A nanobody against a Chitinophagaceae response regulator

The starting design was a nanobody that sat against helices and neighbouring loops of a response regulator from Chitinophagaceae, possibly one domain of the protein. All structures and binding outcomes here were computed, and none was measured in an experiment.

Target: MKKIILVEDDAAIRDVFSMALDPEKYEVLTYERGDSLLAGQTEVPDLFVLDKSIAGSNGLDICRFIKKSQQYHLVPVVILSASPDIVTSARQAGADDTITKPFTLKTLRTVIEKYTTQQG

Starting nanobody: QVQLVESGGGLVQPGGSLRLSCAASRSLSINSFIGWYRQAPGKERESVASHFGGRPTNYADSVKGRFTISRDNAKNTVYLQMNSLKPEDTAVYYCTTVDGDEFTISWGQGTQVTVSS

A model of the two together, with the target as the first chain:
């Protein structure tokens, strides 16, 4: 079972994300805000997925925190963004990949699989 | 790109029923995600009911046994049947869907449901 932490304030995106993935393979832990993560209080997942635009936070700043954290820095980070120009900013923040909204369920599953099944 | 329009809200007394409609601009695949959400004054938007593919429908605990999702493929319409309505169900209701391989989410104006004596 692979653990995914999603930080996303849109309830429908959280629902789709949770229901689109095989529950025998993935456990999705969803957060509306980055507060617990920035306090170092979340579990260490196999993958972080962060919306770039989160209420009260910037997903890129959270990504920078993750990549400098002794606790989390080895965990891959994927950024969700409505802006197609996010790739450069995400790379500079240390993100491992991006998904541009709107996205297909195939794209979502492909990216999740890429960062959760290649650890062997 | 699918467009969705919510309708069917109104004023109803406690214990009453309403059926909300979500009209889609074109036919939806059998494997579409379908979701109903609501936002009460001063609260965050919350999930009410959601369904994806052939999986069982998920309902919020507060609406289980009272609300039912259904769809009419011939009319390209998704429904939320709301029975035994309570004042706590007062909110603006929104629908969403994902068509085929594309994920599209937008929040429209929704449809107001008011449950009051």
């Amino acid at each position: 079972m692979k653990k995914i932490i999603l930080v996303e304030d849109d309830a429908a995106i959280r629902d789709v994300f949770s229901m689109a993935l095989d529950p025998e393979k993935y456990e999705v832990l969803t957060y509306e805000r980055g507060d617990s993560l920035l306090a170092g209080q979340t579990e260490v997942p196999d993958l972080f997925v962060l919306d770039k635009s989160i209420a009260g936070s910037n997903g890129l700043d959270i990504c920078r925190f993750i990549k400098k954290s002794q606790q989390y820095h080895l965990v891959p980070v994927v950024i969700l963004s409505a802006s197609p120009d996010i790739v450069t900013s995400a790379r500079q923040a240390g993100a491992d990949d991006t998904i541009t909204k709107p996205f297909t369920l195939k794209t979502l599953r492909t990216v999740i699989e890429k960062y959760t099944t290649q650890q062997g | 790109q699918v467009q969705l329009v919510e309708s069917g809200g109104g004023l109803v007394q406690p214990g009453g029923s309403l059926r909300l409609s979500c009209a889609a601009s074109r036919s939806l695949s059998i494997n579409s995600f379908i979701g109903w959400y609501r936002q009460a004054p001063g609260k965050e938007r919350e999930s009410v009911a959601s369904h994806f593919g052939g999986r069982p429908t998920n309902y919020a605990d507060s609406v289980k046994g009272r609300f039912t999702i259904s769809r009419d493929n011939a009319k390209n319409t998704v429904y939320l049947q709301m029975n035994s309505l309570k004042p706590e169900d007062t909110a603006v209701y929104y629908c969403t869907t994902v068509d085929g391989d594309e994920f599209t989410i937008s929040w429209g104006q929704g449809t107001q449901v008011t449950v009051s004596s």

Numbering is sequential along each chain, not by an antibody scheme. The binder's Phe33 (CDR1) and Phe52 (CDR2) flanked target Met19, while framework Tyr37 and Ser47 hydrogen-bonded to target Asp15. CDR3 made backbone hydrogen bonds with target Phe103 and Leu105. This was the first working design, and every change below was made in the binder.

Round 1 tried p.Phe33Tyr + p.Phe52Tyr + p.Thr96Trp. Phe33 had packed against target Asp15, Val16 and Met19, Phe52 against target Met19, Ala20 and Leu105, and Thr96 had grazed target Ala12. The variant was predicted to bind much more weakly. No reliable pose emerged, though added hydroxyls and bulk may have suited this largely nonpolar surface poorly.

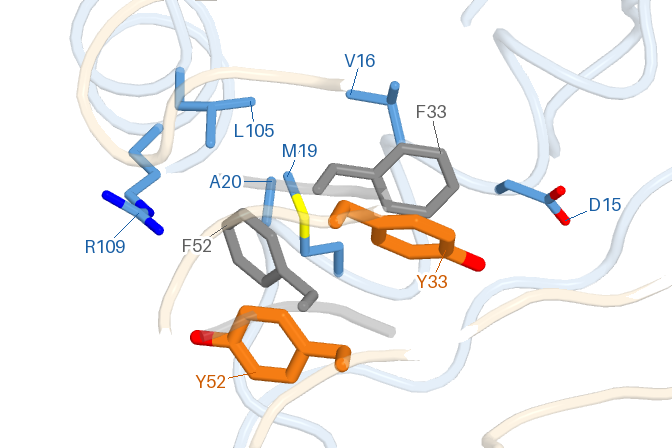
Close-up of p.Phe33Tyr + p.Phe52Tyr near target Val16, Met19 and Ala20, with old side chains gray, new ones orange and target residues blue. These views use one predicted model apiece and draw its polar contacts as dashes; the text goes by what most predictions agree on, which may be fewer bonds.

Round 2 brought p.Phe52Leu + p.Phe103Val + p.Thr104Trp. Phe52 lay beside target Met19, Phe103 rested on target Ile13, Val16 and Phe103, and Thr104 brushed target Pro102. Predicted to bind more tightly, this became the working design. Leu52 held target Met19, Val103 kept the backbone bond and reached target Leu105, and Trp104 and Glu102 packed on target Pro102. Better coverage of that proline may have helped.

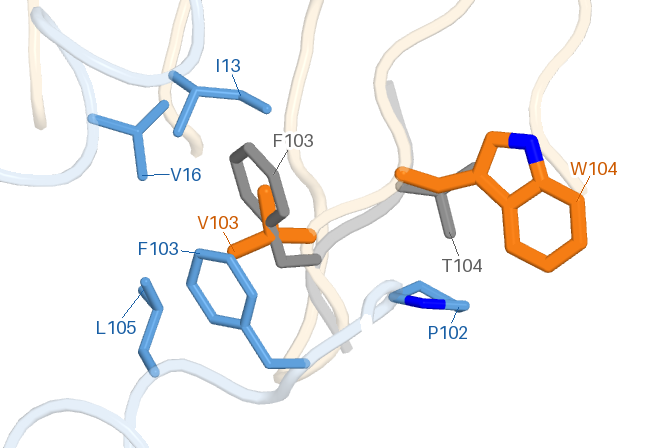
p.Phe103Val + p.Thr104Trp with target Val16, Pro102, Phe103 and Leu105.

Round 3 combined p.Pro56Ser + p.Asp101Gly + p.Ile105Glu. Pro56 had skimmed target Met19, Asp101 had packed on target Thr104 and bonded to the backbone of target Leu105, and Ile105 had covered target Ala12 and Ile13. Predicted binding was weaker. Glu105 formed a salt bridge with target Lys101 but also approached target Asp51, so repulsion and the cost of burying a charge may have outweighed the gain.

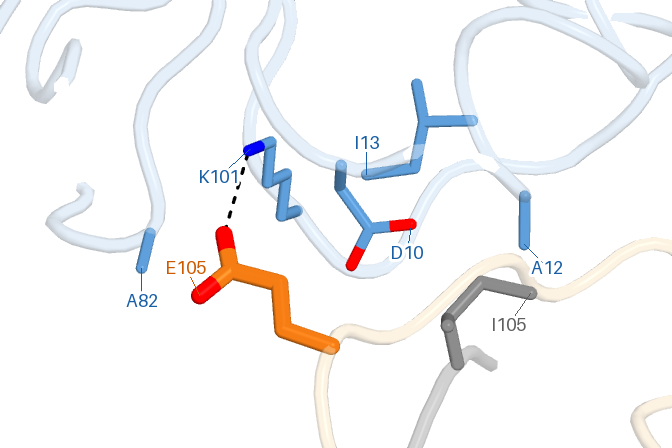
p.Ile105Glu with target Ala12, Ile13 and Lys101.

In round 4 came p.His51Phe + p.Arg55Lys + p.Asp101Glu. His51 had lightly touched target Met19, Arg55 had bonded to that residue's backbone and packed on it and target Pro23, and Asp101 had met target Thr104 and Leu105. The variant was predicted to bind more weakly. Neither Phe51 nor Lys55 held a steady contact, and Glu101 kept only the backbone bond, so the losses may have added up.

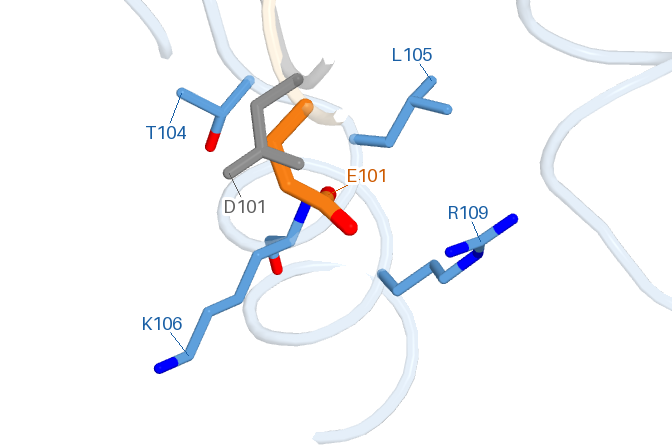
p.Asp101Glu with target Thr104, Leu105 and Lys106.

Round 5 paired p.Phe33Tyr + p.Asp101Met, replacing the ring on target Asp15, Val16 and Met19 and the acid beside target Thr104. Much weaker binding was predicted, with no dependable pose. Tyr33, shared with round 1, was a suspect, since a buried hydroxyl needs both room and a partner.

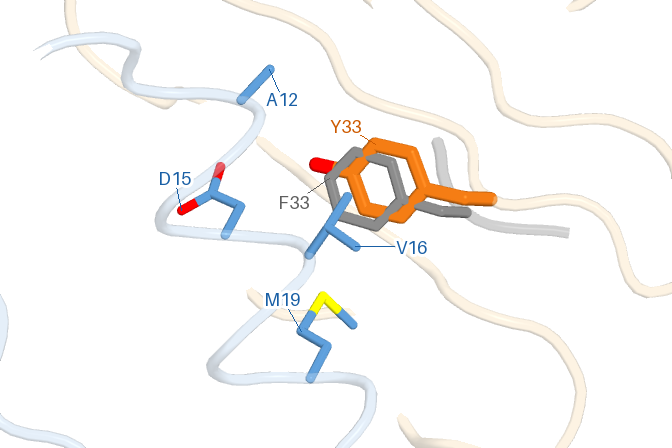
p.Phe33Tyr with target Asp15, Val16 and Met19.

Round 6 tested p.Asp101Leu + p.Val103Tyr, at the residues whose backbones bonded to target Leu105 and Phe103, respectively. The pair was predicted to bind more weakly. Both bonds disappeared, as did the hold of framework Trp107 on target Asp10. The bulky, polar tyrosine may have pushed CDR3 out of place.

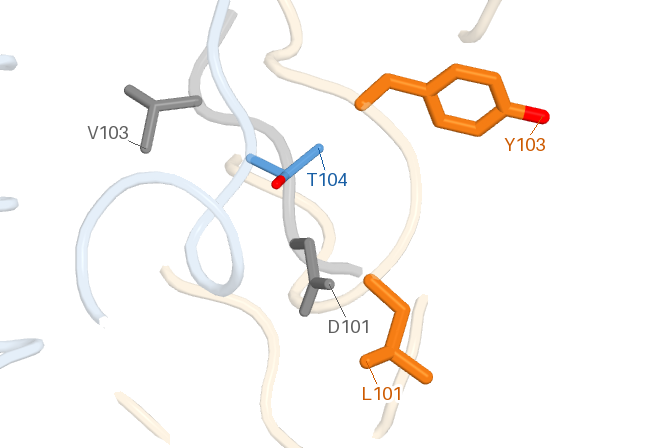
p.Asp101Leu + p.Val103Tyr near target Thr104, with the old binder superposed on the new pose.

Round 7 introduced p.Asn58Leu + p.Asp101Val + p.Trp104Lys. Asn58 had grazed target Met19, Asp101 had engaged target Thr104 and Leu105, and Trp104 had covered target Pro102. Predicted binding was about the same, and the working design stayed. Leu58 packed on target Met19, perhaps offsetting the backbone bond lost at Val101. Lys104 still lay on target Pro102, so that contact needed no aromatic ring.

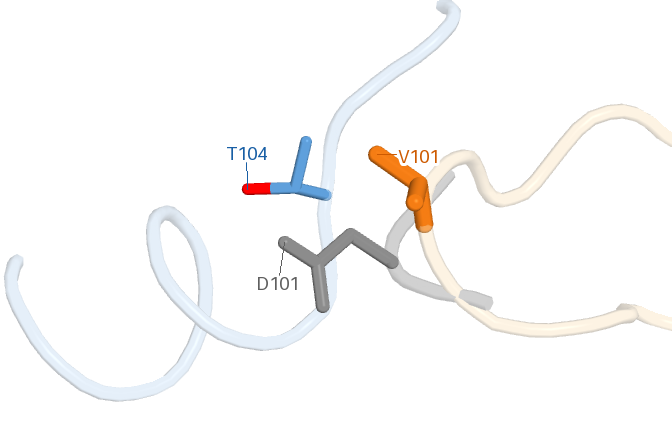
p.Asp101Val beside target Thr104.

Round 8 made p.Phe33Tyr + p.Arg55Tyr + p.Asp101Trp. Phe33 and Arg55 had both touched target Met19, and Asp101 had adjoined target Thr104. The variant was predicted to bind far more weakly and found no convincing pose. Tyr33 was again implicated, although never tested alone.

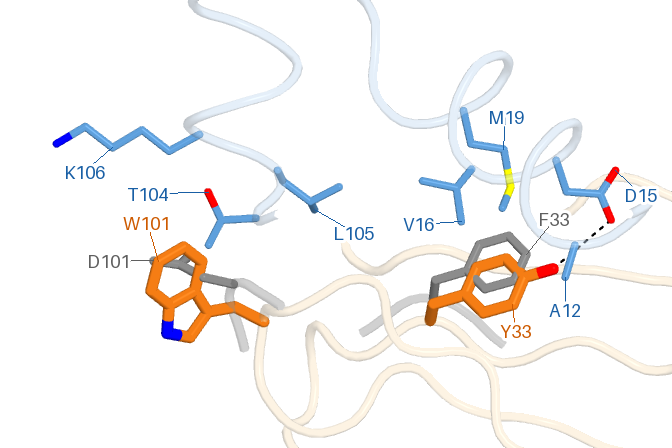
p.Phe33Tyr + p.Asp101Trp with target Val16, Met19, Thr104 and Leu105.

Round 9 tried p.Phe33Leu + p.Ser50Asn + p.Asp101Gln. Phe33 and Ser50 had both packed on target Asp15, and Asp101 on target Thr104. The prediction was for weaker binding. Asn50 gained a hydrogen bond to target Asp15, but Leu33 reached only target Val16 and Met19, and Gln101 kept just its backbone bond. The new polar bond apparently could not repay the lost packing.

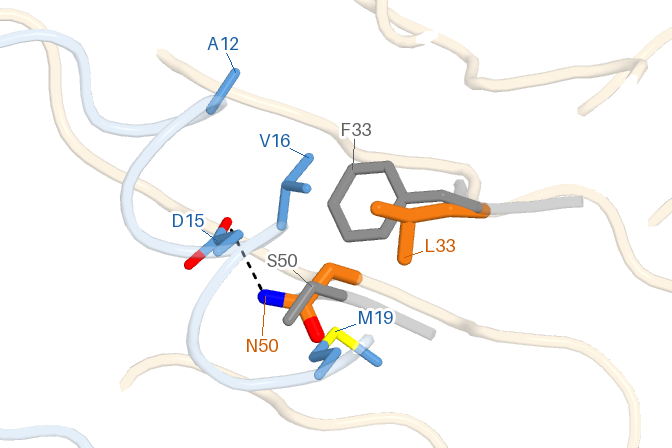
p.Phe33Leu + p.Ser50Asn with target Asp15, Val16 and Met19.

Round 10 joined p.Arg55Val + p.Val103Met + p.Ile105Ala. Arg55 had bonded to target Met19, Val103 had packed on target Val16, Phe103 and Leu105, and Ile105 on target Ala12 and Ile13. Binding was predicted to be essentially unchanged, and the changes were dropped. Met103 reached further, to target Phe17, possibly compensating for the reduced contacts of Val55 and Ala105.

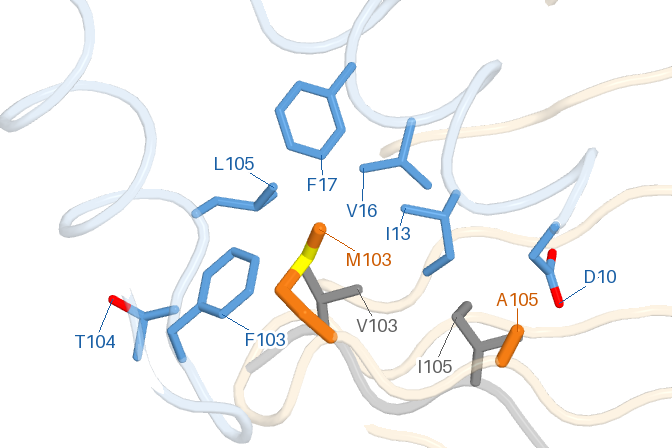
p.Val103Met + p.Ile105Ala with target Ile13, Val16, Phe17 and Phe103.

Round 11 applied p.Gly100Thr + p.Val103Ala + p.Ile105Met. Gly100 had no lasting contact, Val103 had packed on and bonded to target Phe103, and Ile105 had rested on target Ala12 and Ile13. The variant was predicted to bind more tightly and became the working design. Thr100 hydrogen-bonded through its backbone to target Thr104 and Lys106, while Asp101 lost its bond to target Leu105. Val98 now packed on target Thr104 and Leu105, Ala103 on target Pro102 and Phe103, and Met105 on target Ile13 and Val16. CDR3 seemed to have resettled into a better fit.

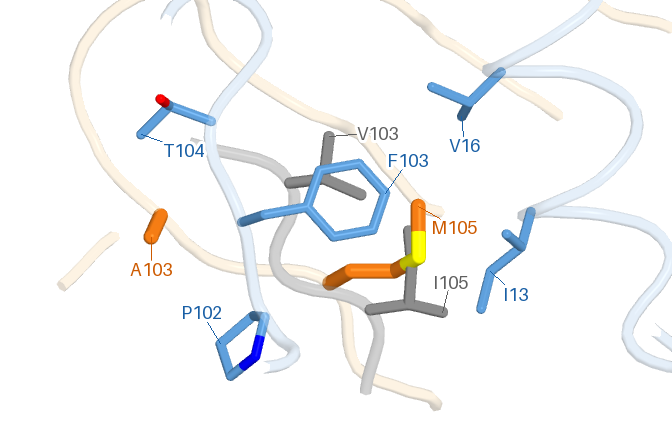
p.Val103Ala + p.Ile105Met with target Ile13, Val16, Pro102 and Phe103, the old binder superposed on the new pose.

Round 12 examined p.Phe33Met + p.Leu52Pro + p.Arg55Gln, which altered the residues that packed on or bonded to target Met19 from CDR1 and CDR2. Predicted binding was much weaker, and no pose could be trusted. Loss of the ring, or distortion of CDR2 by proline, could have been responsible.

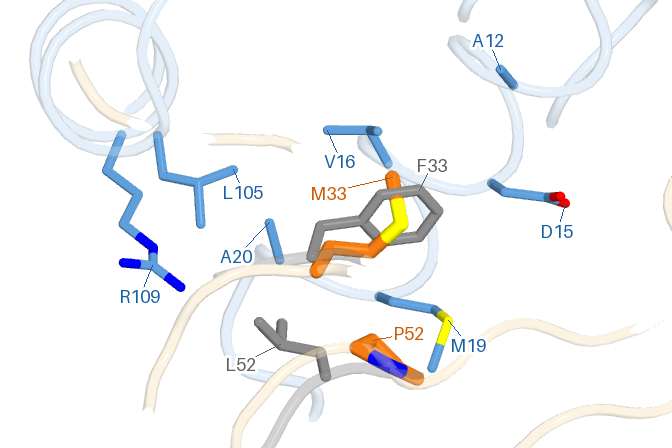
p.Phe33Met + p.Leu52Pro with target Val16, Met19 and Ala20, the variant superposed on the earlier pose.

Round 13 used p.Asn58Pro + p.Val98Thr. Asn58 had by now packed on target Met19, and Val98 on target Thr104 and Leu105. With binding predicted to be about equal, the working design stood. Pro58 kept its contact, while Thr98 touched target Val16 and Leu105 and bonded to the backbone of target Phe103. Having a partner may have made its hydroxyl tolerable.

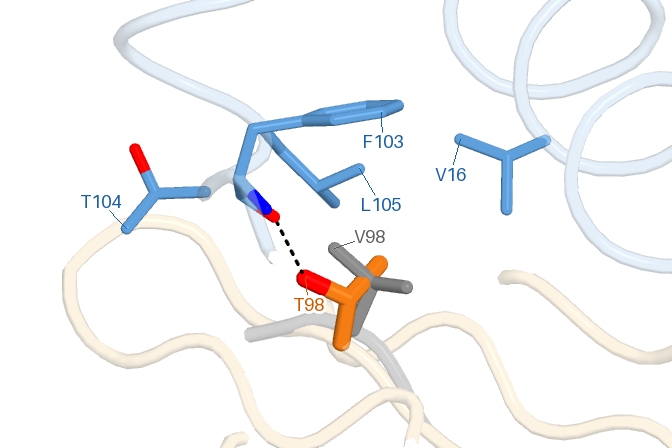
p.Val98Thr with target Val16, Phe103 and Leu105.

Round 14 tested p.Ser32Leu + p.Thr100Tyr + p.Asp101Leu. Ser32 had no steady contact, Thr100 had bonded to target Thr104 and Lys106, and Asp101 had only brushed them. The variant was predicted to bind far more weakly and lacked a credible pose. A large ring at position 100 may have obstructed the close approach of the backbones.

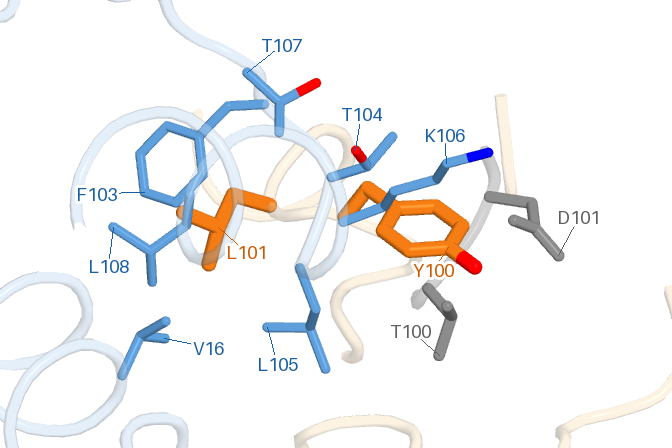
p.Thr100Tyr + p.Asp101Leu with target Thr104, Leu105 and Lys106, the variant superposed on the earlier pose.

Round 15 paired p.Pro56Gly + p.Asp101Glu, at residues that skimmed target Met19 and target Thr104 and Lys106, respectively. Tighter binding was predicted, and both changes entered the working design. The new residues remained peripheral, while Arg55 bonded to the backbone of target Ala20 but neared the like-charged target Arg109. The contacts did not clearly explain the gain. Glu101 had also appeared in round 4, with other companions and before CDR3 resettled.

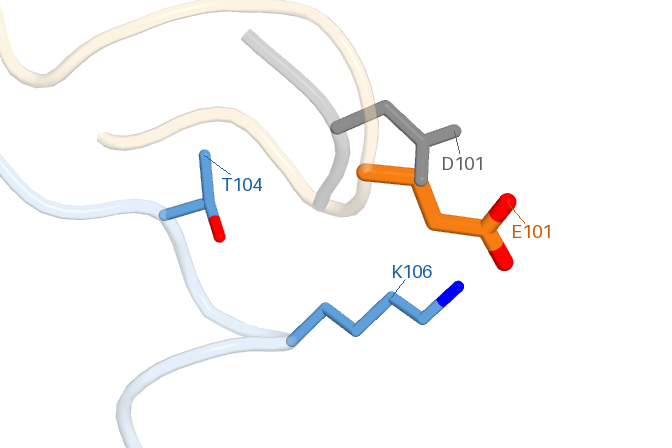
p.Asp101Glu with target Thr104 and Lys106.

Round 16 made p.Arg55Tyr + p.Glu101Asp + p.Met105Pro. Arg55 had bonded to target Ala20, Glu101 had grazed target Thr104 and Lys106, and Met105 had packed on target Ile13 and Phe103. The variant was predicted to bind much more weakly. Tyr55 lay on target Pro23 without the hydrogen bond, and Pro105 made no steady contact. Uncovering the nonpolar patch, and perhaps kinking the backbone, probably contributed.

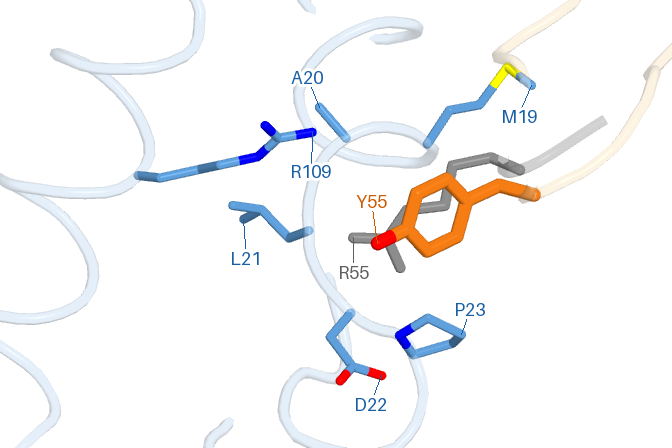
p.Arg55Tyr with target Ala20, Pro23 and Arg109.

Round 17 tried p.Phe33Trp + p.His51Ile. Phe33 still rested on target Asp15, Val16 and Met19, and His51 just reached target Met19. Predicted binding was weaker. Ile51 stayed marginal, while Trp33 exchanged target Asp15 for Ala12, suggesting that the larger ring fitted the helix less well.

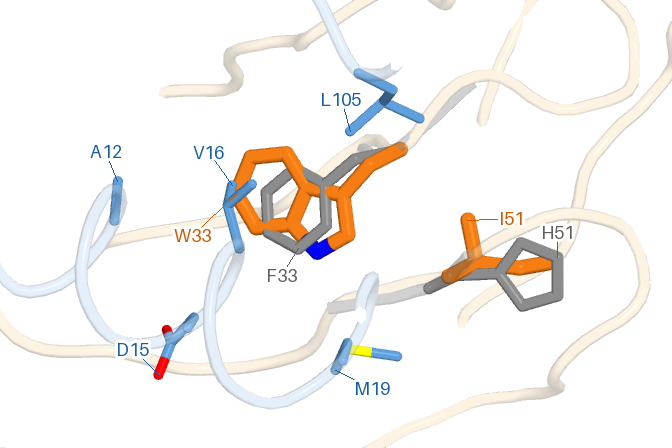
p.Phe33Trp + p.His51Ile with target Ala12, Asp15, Val16 and Met19.

The best design was that of round 15, which also drew on rounds 2 and 11. It carried p.Phe52Leu + p.Pro56Gly + p.Gly100Thr + p.Asp101Glu + p.Phe103Ala + p.Thr104Trp + p.Ile105Met and was predicted to bind far more tightly than the start, with moderate confidence in the modelled interface.

Final nanobody: QVQLVESGGGLVQPGGSLRLSCAASRSLSINSFIGWYRQAPGKERESVASHLGGRGTNYADSVKGRFTISRDNAKNTVYLQMNSLKPEDTAVYYCTTVDTEEAWMSWGQGTQVTVSS

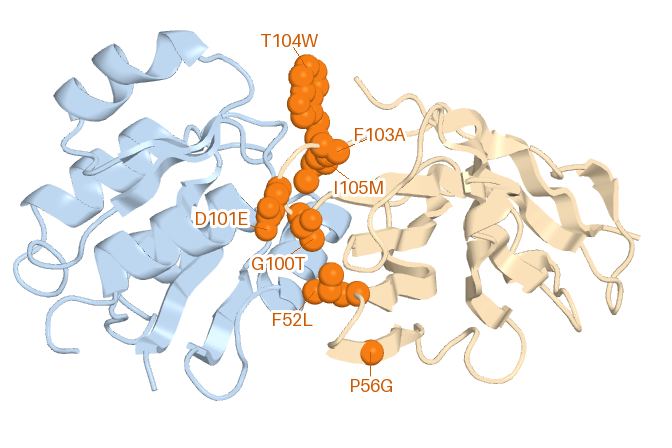
The whole final complex, with the target pale blue, the binder pale orange and side chains that differ from the start as orange spheres.

Although no change was tested alone, the predictions favored nonpolar cover for the target's helical face. That meant binder Phe33 over target Val16 and Met19, Leu52 on target Met19 and Ala20, and Met105 on target Ile13 and Phe103, with Tyr37 and Ser47 supplying hydrogen bonds to target Asp15. They also favored a close-lying CDR3, with compact residues at binder positions 98, 100 and 103, backbone bonds from Asp99 and Thr100 to target Leu105 and Lys106, and a long or broad side chain at binder position 104 over target Pro102. The changes to avoid, on these predictions, were any tested replacement of binder Phe33, tyrosine at binder positions 55, 100 or 103, proline at 52 or 105, and an acid at 105.